The starting design is a helical minibinder of 94 residues, set against a bacterial virulence factor domain-containing protein. The target sequence may represent just one domain of that protein.

Target: MAELTVIRWRDIPAQVTAKEGRTTARRLLPDRFQEAIDEAALRAGLFGTDDYLAEWQRDTKPCGDDLEAAVEEEATRIDTAYPVDVLETLARAGGLREGTPA

Starting binder: SLDRFVSEVEDEFEFYKTLVERRLKRVPMTPEIREDYQKFLAYYQELMRQIEDFFRTGRIDLRSFLNTIQQAYEWFLILFDPMTRELAPIMLAQ

Computed backbone of the complex, before any changes:
């Protein structure tokens, strides 16, 4: 069964993959996402620490058999949902969505 | 299972390589970074070769595999120090 995974640092996405057996499709999100993650990590005091690496998370769900279509669709959805101002807000908050306990 | 374990290692190190390469786009290629990256890449490529051979032939030298994982991971971590030192000032200048 094919599965789609979004890899994120705290609440900021970075990459989408879809995998079935040994077949993998991958899509990196635009550079602004990693730039936001790096800023968030710096502001949170985690930049250059083991704790930074510990914040990477994977969210996995079933997807259709066309792996390239699955990653393209999800990457497009994420790209649309996270314009620059949303990413800047997340970055200033250390990568945490509003309402996450400090 | 061994197949699942090997596949998970593959996925994890493909992610590490992606993370390294994305960060390298943002920092100068200093001699320290170049040397550390070449060490990481060498162990990463050896790891991927062993994985490919395993899925192609069904054979793996598990002791060598675990050692290669450890070396690739250690050089991945070592590479982060100089990259962090170069990236932080760039970010603070913005």
């Amino acid at each position: 069964m094919a599965e789609l995974t979004v890899i994120r640092w705290r609440d900021i996405p970075a990459q989408v993959t879809a995998k079935e057996g040994r077949t993998t499709a991958r899509r990196l999100l635009p550079d602004r996402f990693q730039e936001a993650i790096d800023e968030a990590a710096l502001r949170a005091g985690l930049f250059g620490t083991d704790d930074y690496l510990a914040e990477w998370q994977r969210d996995t769900k079933p997807c259709g058999d066309d792996l390239e279509a699955a990653v393209e669709e999800e990457a497009t959805r994420i790209d649309t949902a996270y314009p620059v101002d949303v990413l800047e807000t997340l970055a200033r908050a250390g990568g945490l969505r509003e309402g996450t306990p400090a | 299972s061994l197949d699942r374990f090997v596949s998970e290692v593959e996925d994890e190190f493909e992610f590490y390589k992606t993370l390294v390469e994305r960060r390298l786009k943002r920092v100068p290629m200093t001699p320290e970074i170049r040397e550390d990256y070449q060490k990481f890449l060498a162990y990463y490529q050896e790891l991927m070769r062993q994985i490919e051979d395993f899925f192609r032939t069904g054979r793996i030298d598990l002791r060598s595999f675990l050692n290669t994982i450890q070396q690739a991971y250690e050089w991945f971590l070592i590479l982060f120090d100089p990259m962090t030192r170069e990236l932080a000032p760039i970010m603070l200048a913005q």

Every structure and binding outcome described here is predicted by computation, not measured.

The binder's first helix runs along the target's strands, laying F15, T18 and L19 against target I7, L28 and W56. Acidic side chains early in this helix meet target K19, R22 and R26, while basic ones further along meet target D31 and D38. The second helix rests F55 against target R22, and the third covers a hydrophobic surface that includes target L42, F47, Y52 and L53.

All edits are to the binder. Each mutant is compared with its parent, the best design up to that point.

## T84S

What happens when T84S removes a methyl group in the third helix?

Prediction: The mutant is expected to be a weaker binder and is dropped. Threonine touches target F47 and G48, whereas serine reaches only F47. The methyl probably helps fill the space beside this loop.

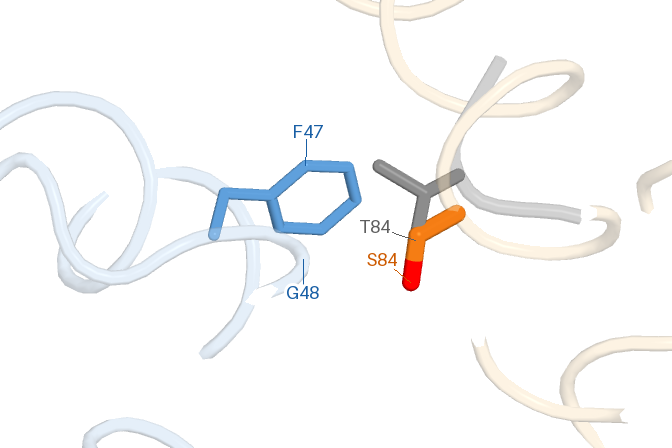
T84S beside target F47 and G48, with the old side chain gray, the new one orange and target residues blue. Each close-up shows one of several predicted models, with close polar atoms joined by dashes; the description keeps to bonds found in a majority of the models.

## F15Y

How does the first helix respond to the hydroxyl added by F15Y?

Prediction: The edit is predicted to be very harmful, so F15 stays. Phenylalanine lies against target I7 and W56, but the mutant cannot be placed reliably on the target. Burying a hydroxyl there may be costly, though no dependable contacts are available to support that idea.

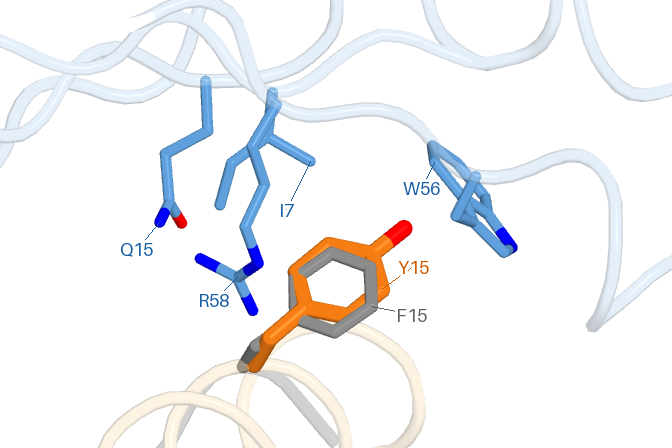
F15Y with target I7, Q15, W56 and R58.

## F55Q

What does F55Q do by trading a ring for an amide in the second helix?

Prediction: This edit is predicted to be deleterious and is not kept. Glutamine stays against target R22 and adds a hydrogen bond to it. Elsewhere, binder D11 loses its packing against target K19, and binder F80 leaves target L53. A flat ring may suit the arginine better than an amide does.

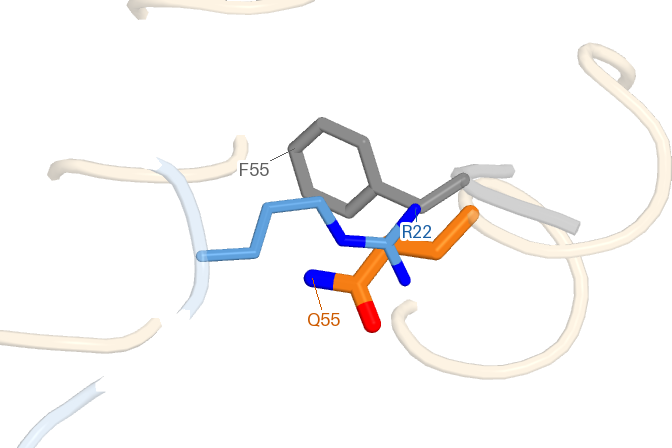
F55Q next to target R22.

## S7D

How does S7D, a negative charge early in the first helix, affect the design?

Prediction: A stronger binder is expected, and it becomes the parent. Serine's hydrogen bond to target K19 gives way to salt bridges with target K19 and R22. The carboxylate appears to complement this positive patch.

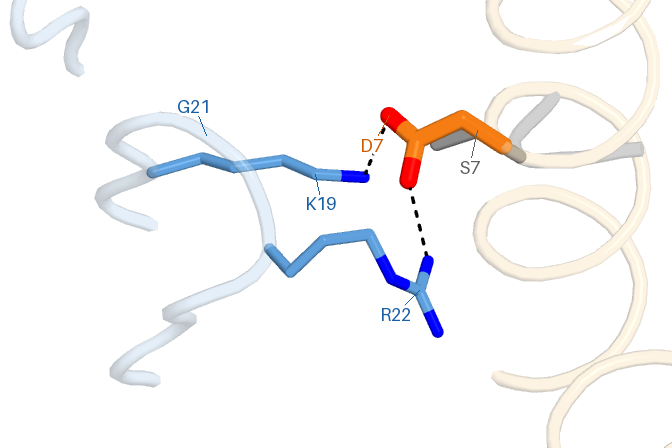
S7D with target K19, G21 and R22.

## E14Q/P82A

What follows when E14Q/P82A removes a charge from the first helix and a proline from the third?

Prediction: Together the edits are predicted to be beneficial, and both are carried forward. At position 14, a salt bridge to target R26 becomes a hydrogen bond. Position 82 has no lasting contact with the target in either form, though alanine generally suits a helix better than proline. This mutant alone cannot assign the credit.

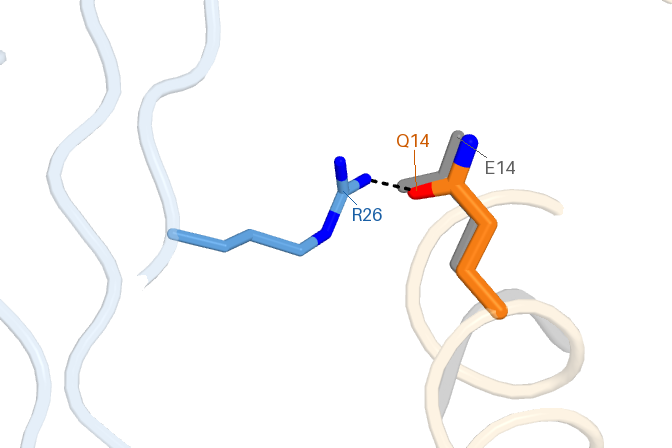
E14Q beside target R26.

## D7E/T18Q

What comes of lengthening two first-helix side chains with D7E/T18Q?

Prediction: The pair is predicted to be harmful, leaving the parent unchanged. Binder E7 only grazes target R22, giving up aspartate's salt bridges to it and to target K19. Position 18 shifts from target L28 to target R26, and binder R22 loses its hydrogen bond to the backbone of target A14. Either edit could be responsible, but keeping a charge evidently need not keep its contacts.

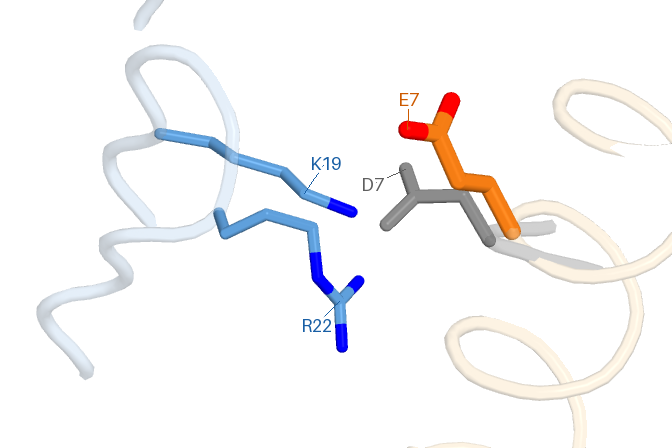
D7E with target K19 and R22.

## A88W

How does the third helix take the bulk of A88W?

Prediction: The edit is predicted to be neutral and is not adopted. Alanine touches target F47, and tryptophan reaches target L42 as well. There seems to be room for a large side chain, yet the added contact brings no clear gain.

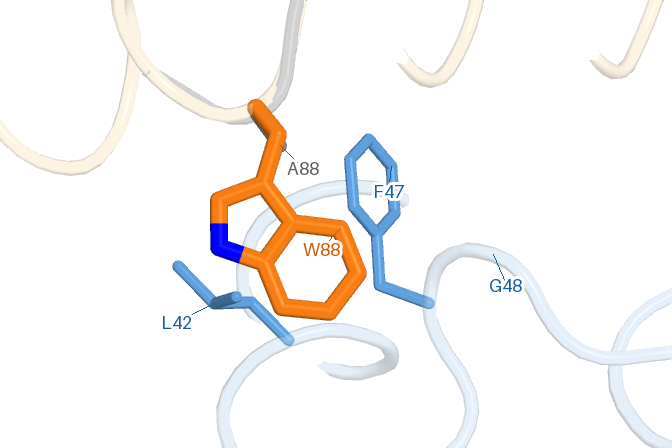
A88W with target L42, F47 and G48.

## Q14E

What if Q14E restores the original glutamate while A82 remains?

Prediction: Reversal is predicted to be harmless, with no gain either, so the parent keeps Q14. The salt bridge to target R26 returns, and binder R22 moves its hydrogen bond from the backbone of target A14 to target Q15. Since either residue serves at position 14, P82A is the likelier source of the earlier improvement, perhaps by steadying the third helix.

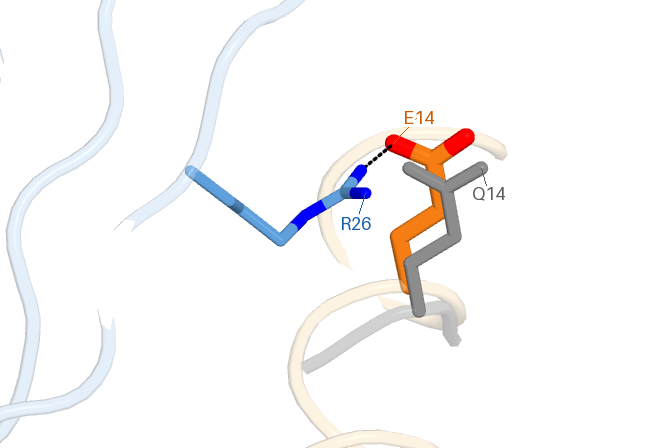
Q14E next to target R26.

## R22S

What does cutting back a first-helix arginine with R22S do?

Prediction: The mutant is expected to bind about as well as the parent, which is retained. Arginine lies along target L28 and Q34 and hydrogen-bonds to the backbone of target A14, while serine merely brushes Q34. A new hydrogen bond from binder T18 to target Q15 may offset the loss.

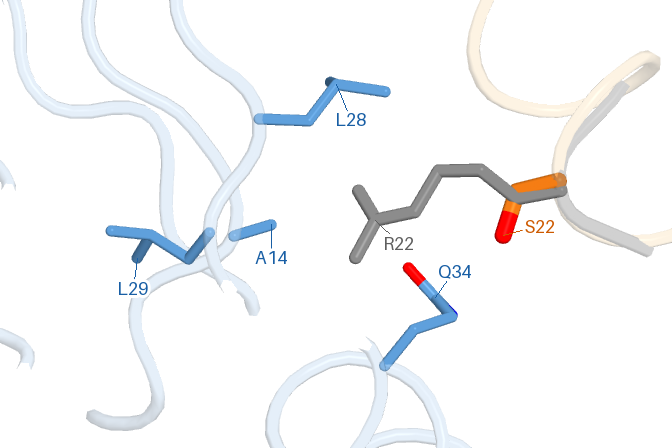
Binder R22S with target A14, L28, L29 and Q34.

## F55W

How does the larger ring of F55W fare in the second helix?

Prediction: It is predicted to be deleterious, and F55 stays. Both rings rest against target R22, so the contacts do not explain the difference. Being aromatic is apparently not enough here.

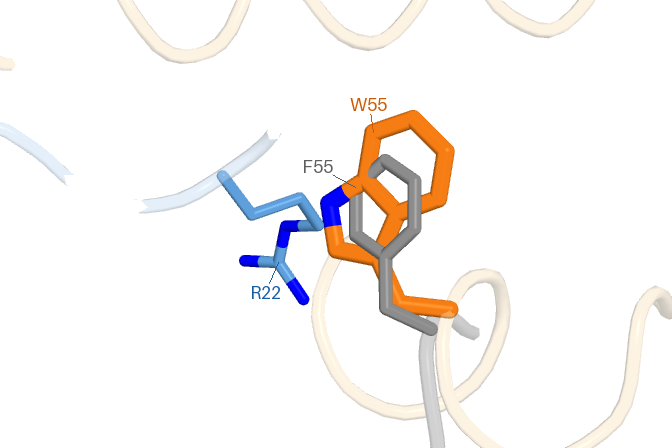
F55W beside target R22.

## L19I/T84I

What results when L19I/T84I puts isoleucine in both the first and third helices?

Prediction: This mutant is expected to be a much weaker binder and is discarded. Positions 19 and 84 still meet target W56 and F47, respectively. Binder F15 gains contact with target Q15, as does binder L77 with target L53. However, binder R22 loses its bond to the backbone of target A14, and binder K25 its salt bridge to target D31. The new shapes may shift how the helices sit, but neither edit can be singled out.

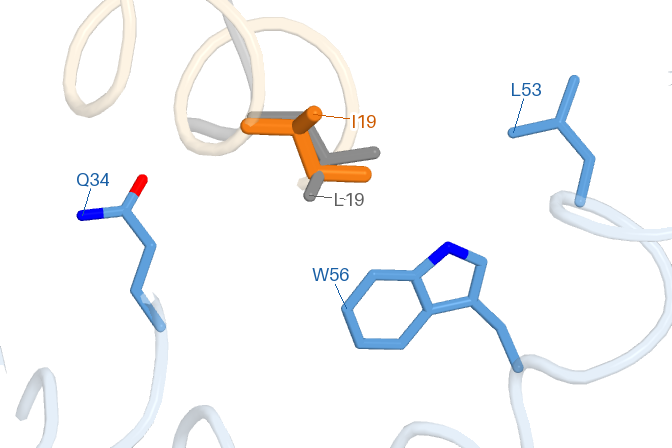
L19I with target Q34, L53 and W56.

## R22L

How does R22L, a hydrophobic replacement in the first helix, compare with the parent?

Prediction: The edit is predicted to be strongly deleterious and is rejected. Leucine keeps contact with target L28 and Q34 but cannot hydrogen-bond to target A14. Binder T18 leaves target L28 and bonds to target Q15, while binder E52 gains a salt bridge to target R22. Serine also lacks the A14 bond and is tolerated, so the cost probably comes from leucine itself, perhaps its branched, nonpolar bulk at a partly polar site.

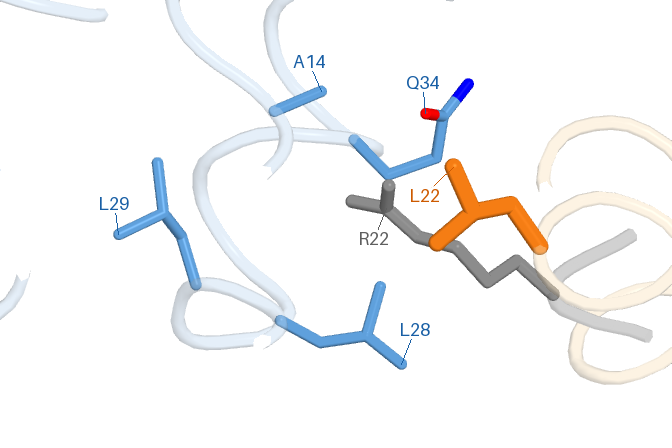
Binder R22L with target A14, L28, L29 and Q34.

## M91N

What is the effect of M91N, a shorter, polar side chain near the end of the third helix?

Prediction: A far weaker binder is expected, so M91 remains. Methionine stretches across target D38, L42 and F47, whereas asparagine hardly reaches F47. The salt bridge from binder K25 to target D31 also disappears. A long, flexible, nonpolar chain seems well suited to filling this space.

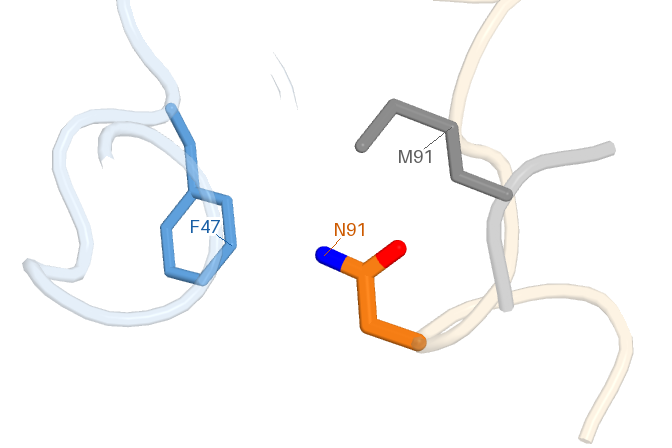
M91N near target F47, with the old binder overlaid on the new pose.

## A88K

What happens when A88K places a lysine in the third helix?

Prediction: The edit is predicted to be helpful and joins the parent. Lysine keeps alanine's contact with target F47 and extends to target L42. Tryptophan reaches the same residues without benefit, so contact alone is no explanation. Flexibility may matter, or a positive charge near the target's acidic helix, although lysine shows no salt bridge.

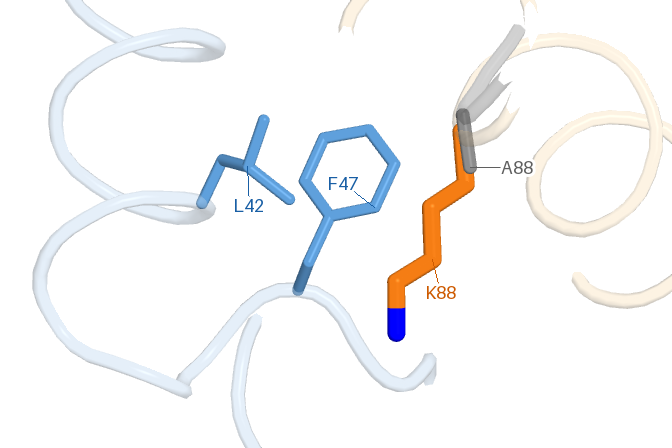
A88K beside target L42 and F47.

## K25M/K88E

What if K25M/K88E removes a charge in the first helix and reverses one in the third?

Prediction: The combination is predicted to be harmful, and both lysines stay. M25 loses the salt bridge to target D31, and E88 touches target F47 but no longer L42. Binder R23 gains contact with target F47, while binder F80 parts from target T49. A less positive binder may suit this acidic region less well, though the two edits' effects cannot be separated.

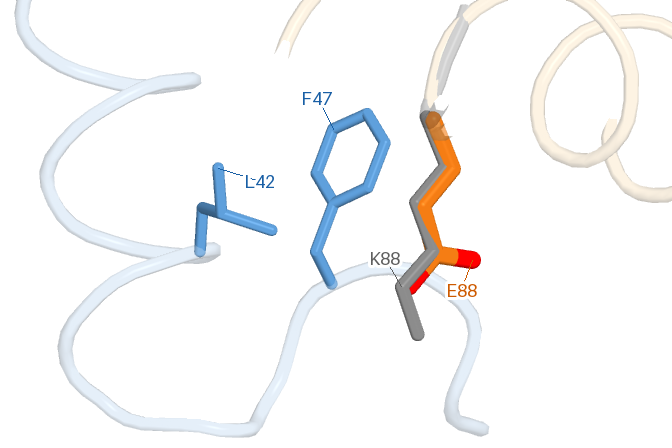
K88E with target L42 and F47.

## F15W

How does F15W, which enlarges a first-helix ring, affect the fit?

Prediction: The mutant is expected to be a much weaker binder and is set aside. Tryptophan retains target I7 and W56 and adds target Q15. Further away, binder F80 shifts from target T49 to L53, binder M91 loses target E39, and binder R23 gains target F47. The extra bulk may unsettle the wider interface. Together with F15Y, this suggests a site closely fitted to phenylalanine.

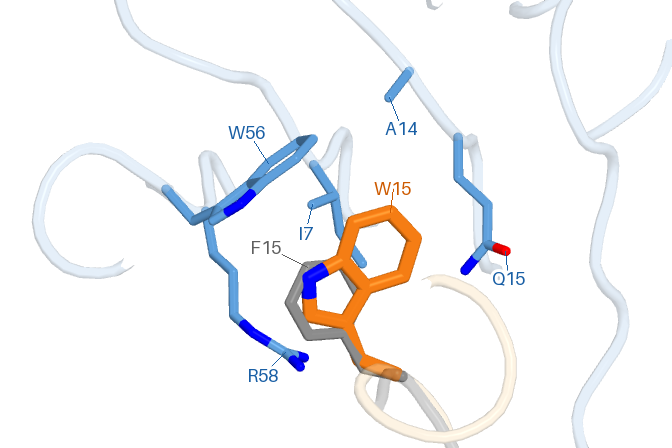
F15W with target I7, A14, Q15, W56 and R58.

## F55Y/D81T

What does F55Y/D81T do by adding a hydroxyl in the second helix and removing an acid from the third?

Prediction: These edits are predicted to be deleterious together, and neither is kept. Tyrosine still leans on target R22, while T81 lacks aspartate's faint contact with target T49. Binder D7 loses its salt bridge to target R22, and binder F80 its contact with target T49. New links from binder R22 to the backbone of target P30, and from binder R23 to target F47, apparently do not compensate. Either edit may be the cause.

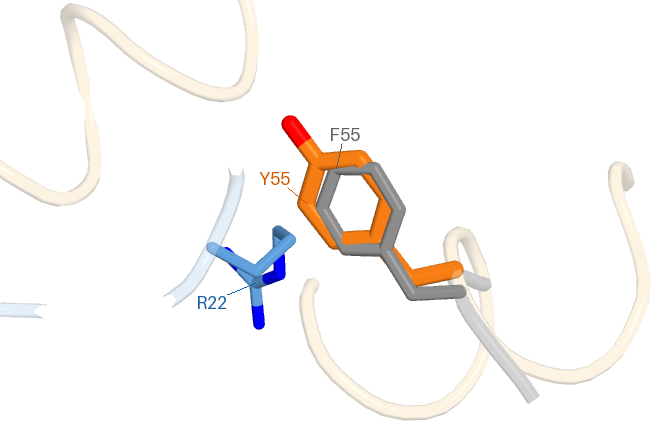
F55Y next to target R22.

## E46R/Y73G

What comes of E46R/Y73G, a charge reversal in the second helix and the removal of a ring in the third?

Prediction: The pair is predicted to be neutral, and the parent stands. Neither position holds a consistent contact with the target before or after, which probably explains the tolerance.

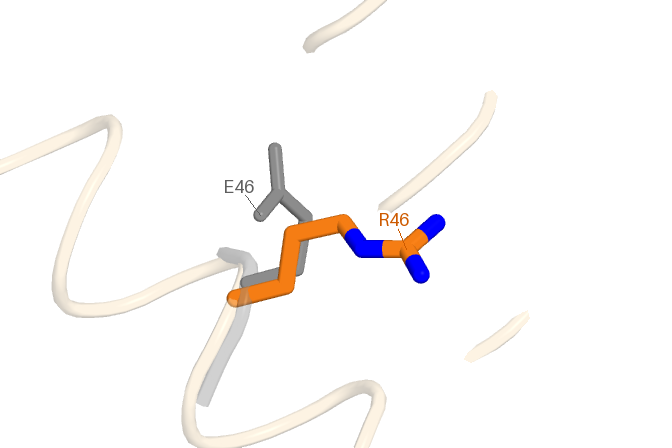
E46R, with no target residue near enough to draw.

## The resulting design

The best design overall is S7D/E14Q/P82A/A88K. It is expected to be a much stronger binder than the starting design, and its interface is modelled with confidence.

Final binder: SLDRFVDEVEDEFQFYKTLVERRLKRVPMTPEIREDYQKFLAYYQELMRQIEDFFRTGRIDLRSFLNTIQQAYEWFLILFDAMTRELKPIMLAQ

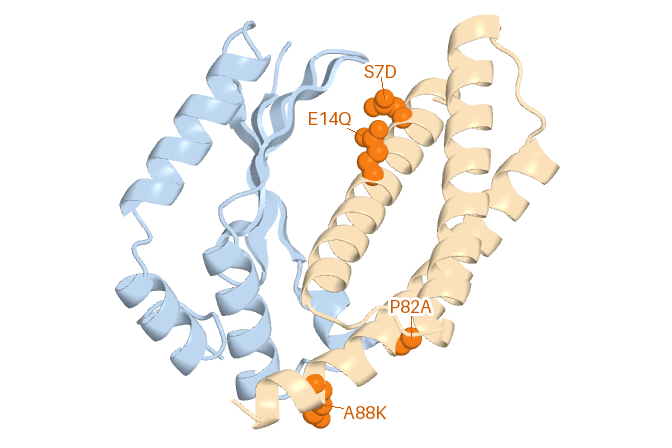
The whole final complex, with the target pale blue, the binder pale orange and side chains that differ from the start as orange spheres.

## What does this target want from a binder?

The predictions favor closely fitted hydrophobic contacts flanked by complementary charges. On the target's strands, binder F15 and L19 cover target W56, with F15 also meeting target I7. Binder M91 spans target L42 and F47, supported by binder T84, L87, K88 and L92. Threonine is favored over serine at position 84, and lysine over alanine at 88. Phenylalanine is the preferred residue tried at binder position 55, against target R22.

Among the polar contacts, the predictions favor aspartate at binder position 7, facing target K19 and R22. The best design also keeps binder R23, K25 and R26 opposite target D31 and D38, though none is tested alone. Binder position 14 accepts glutamate or glutamine, position 22 accepts arginine or serine, and alanine appears preferable to proline at 82.

The edits the predictions most clearly advise against are tyrosine or tryptophan at binder position 15, leucine at 22, asparagine at 91, and the L19I/T84I pair.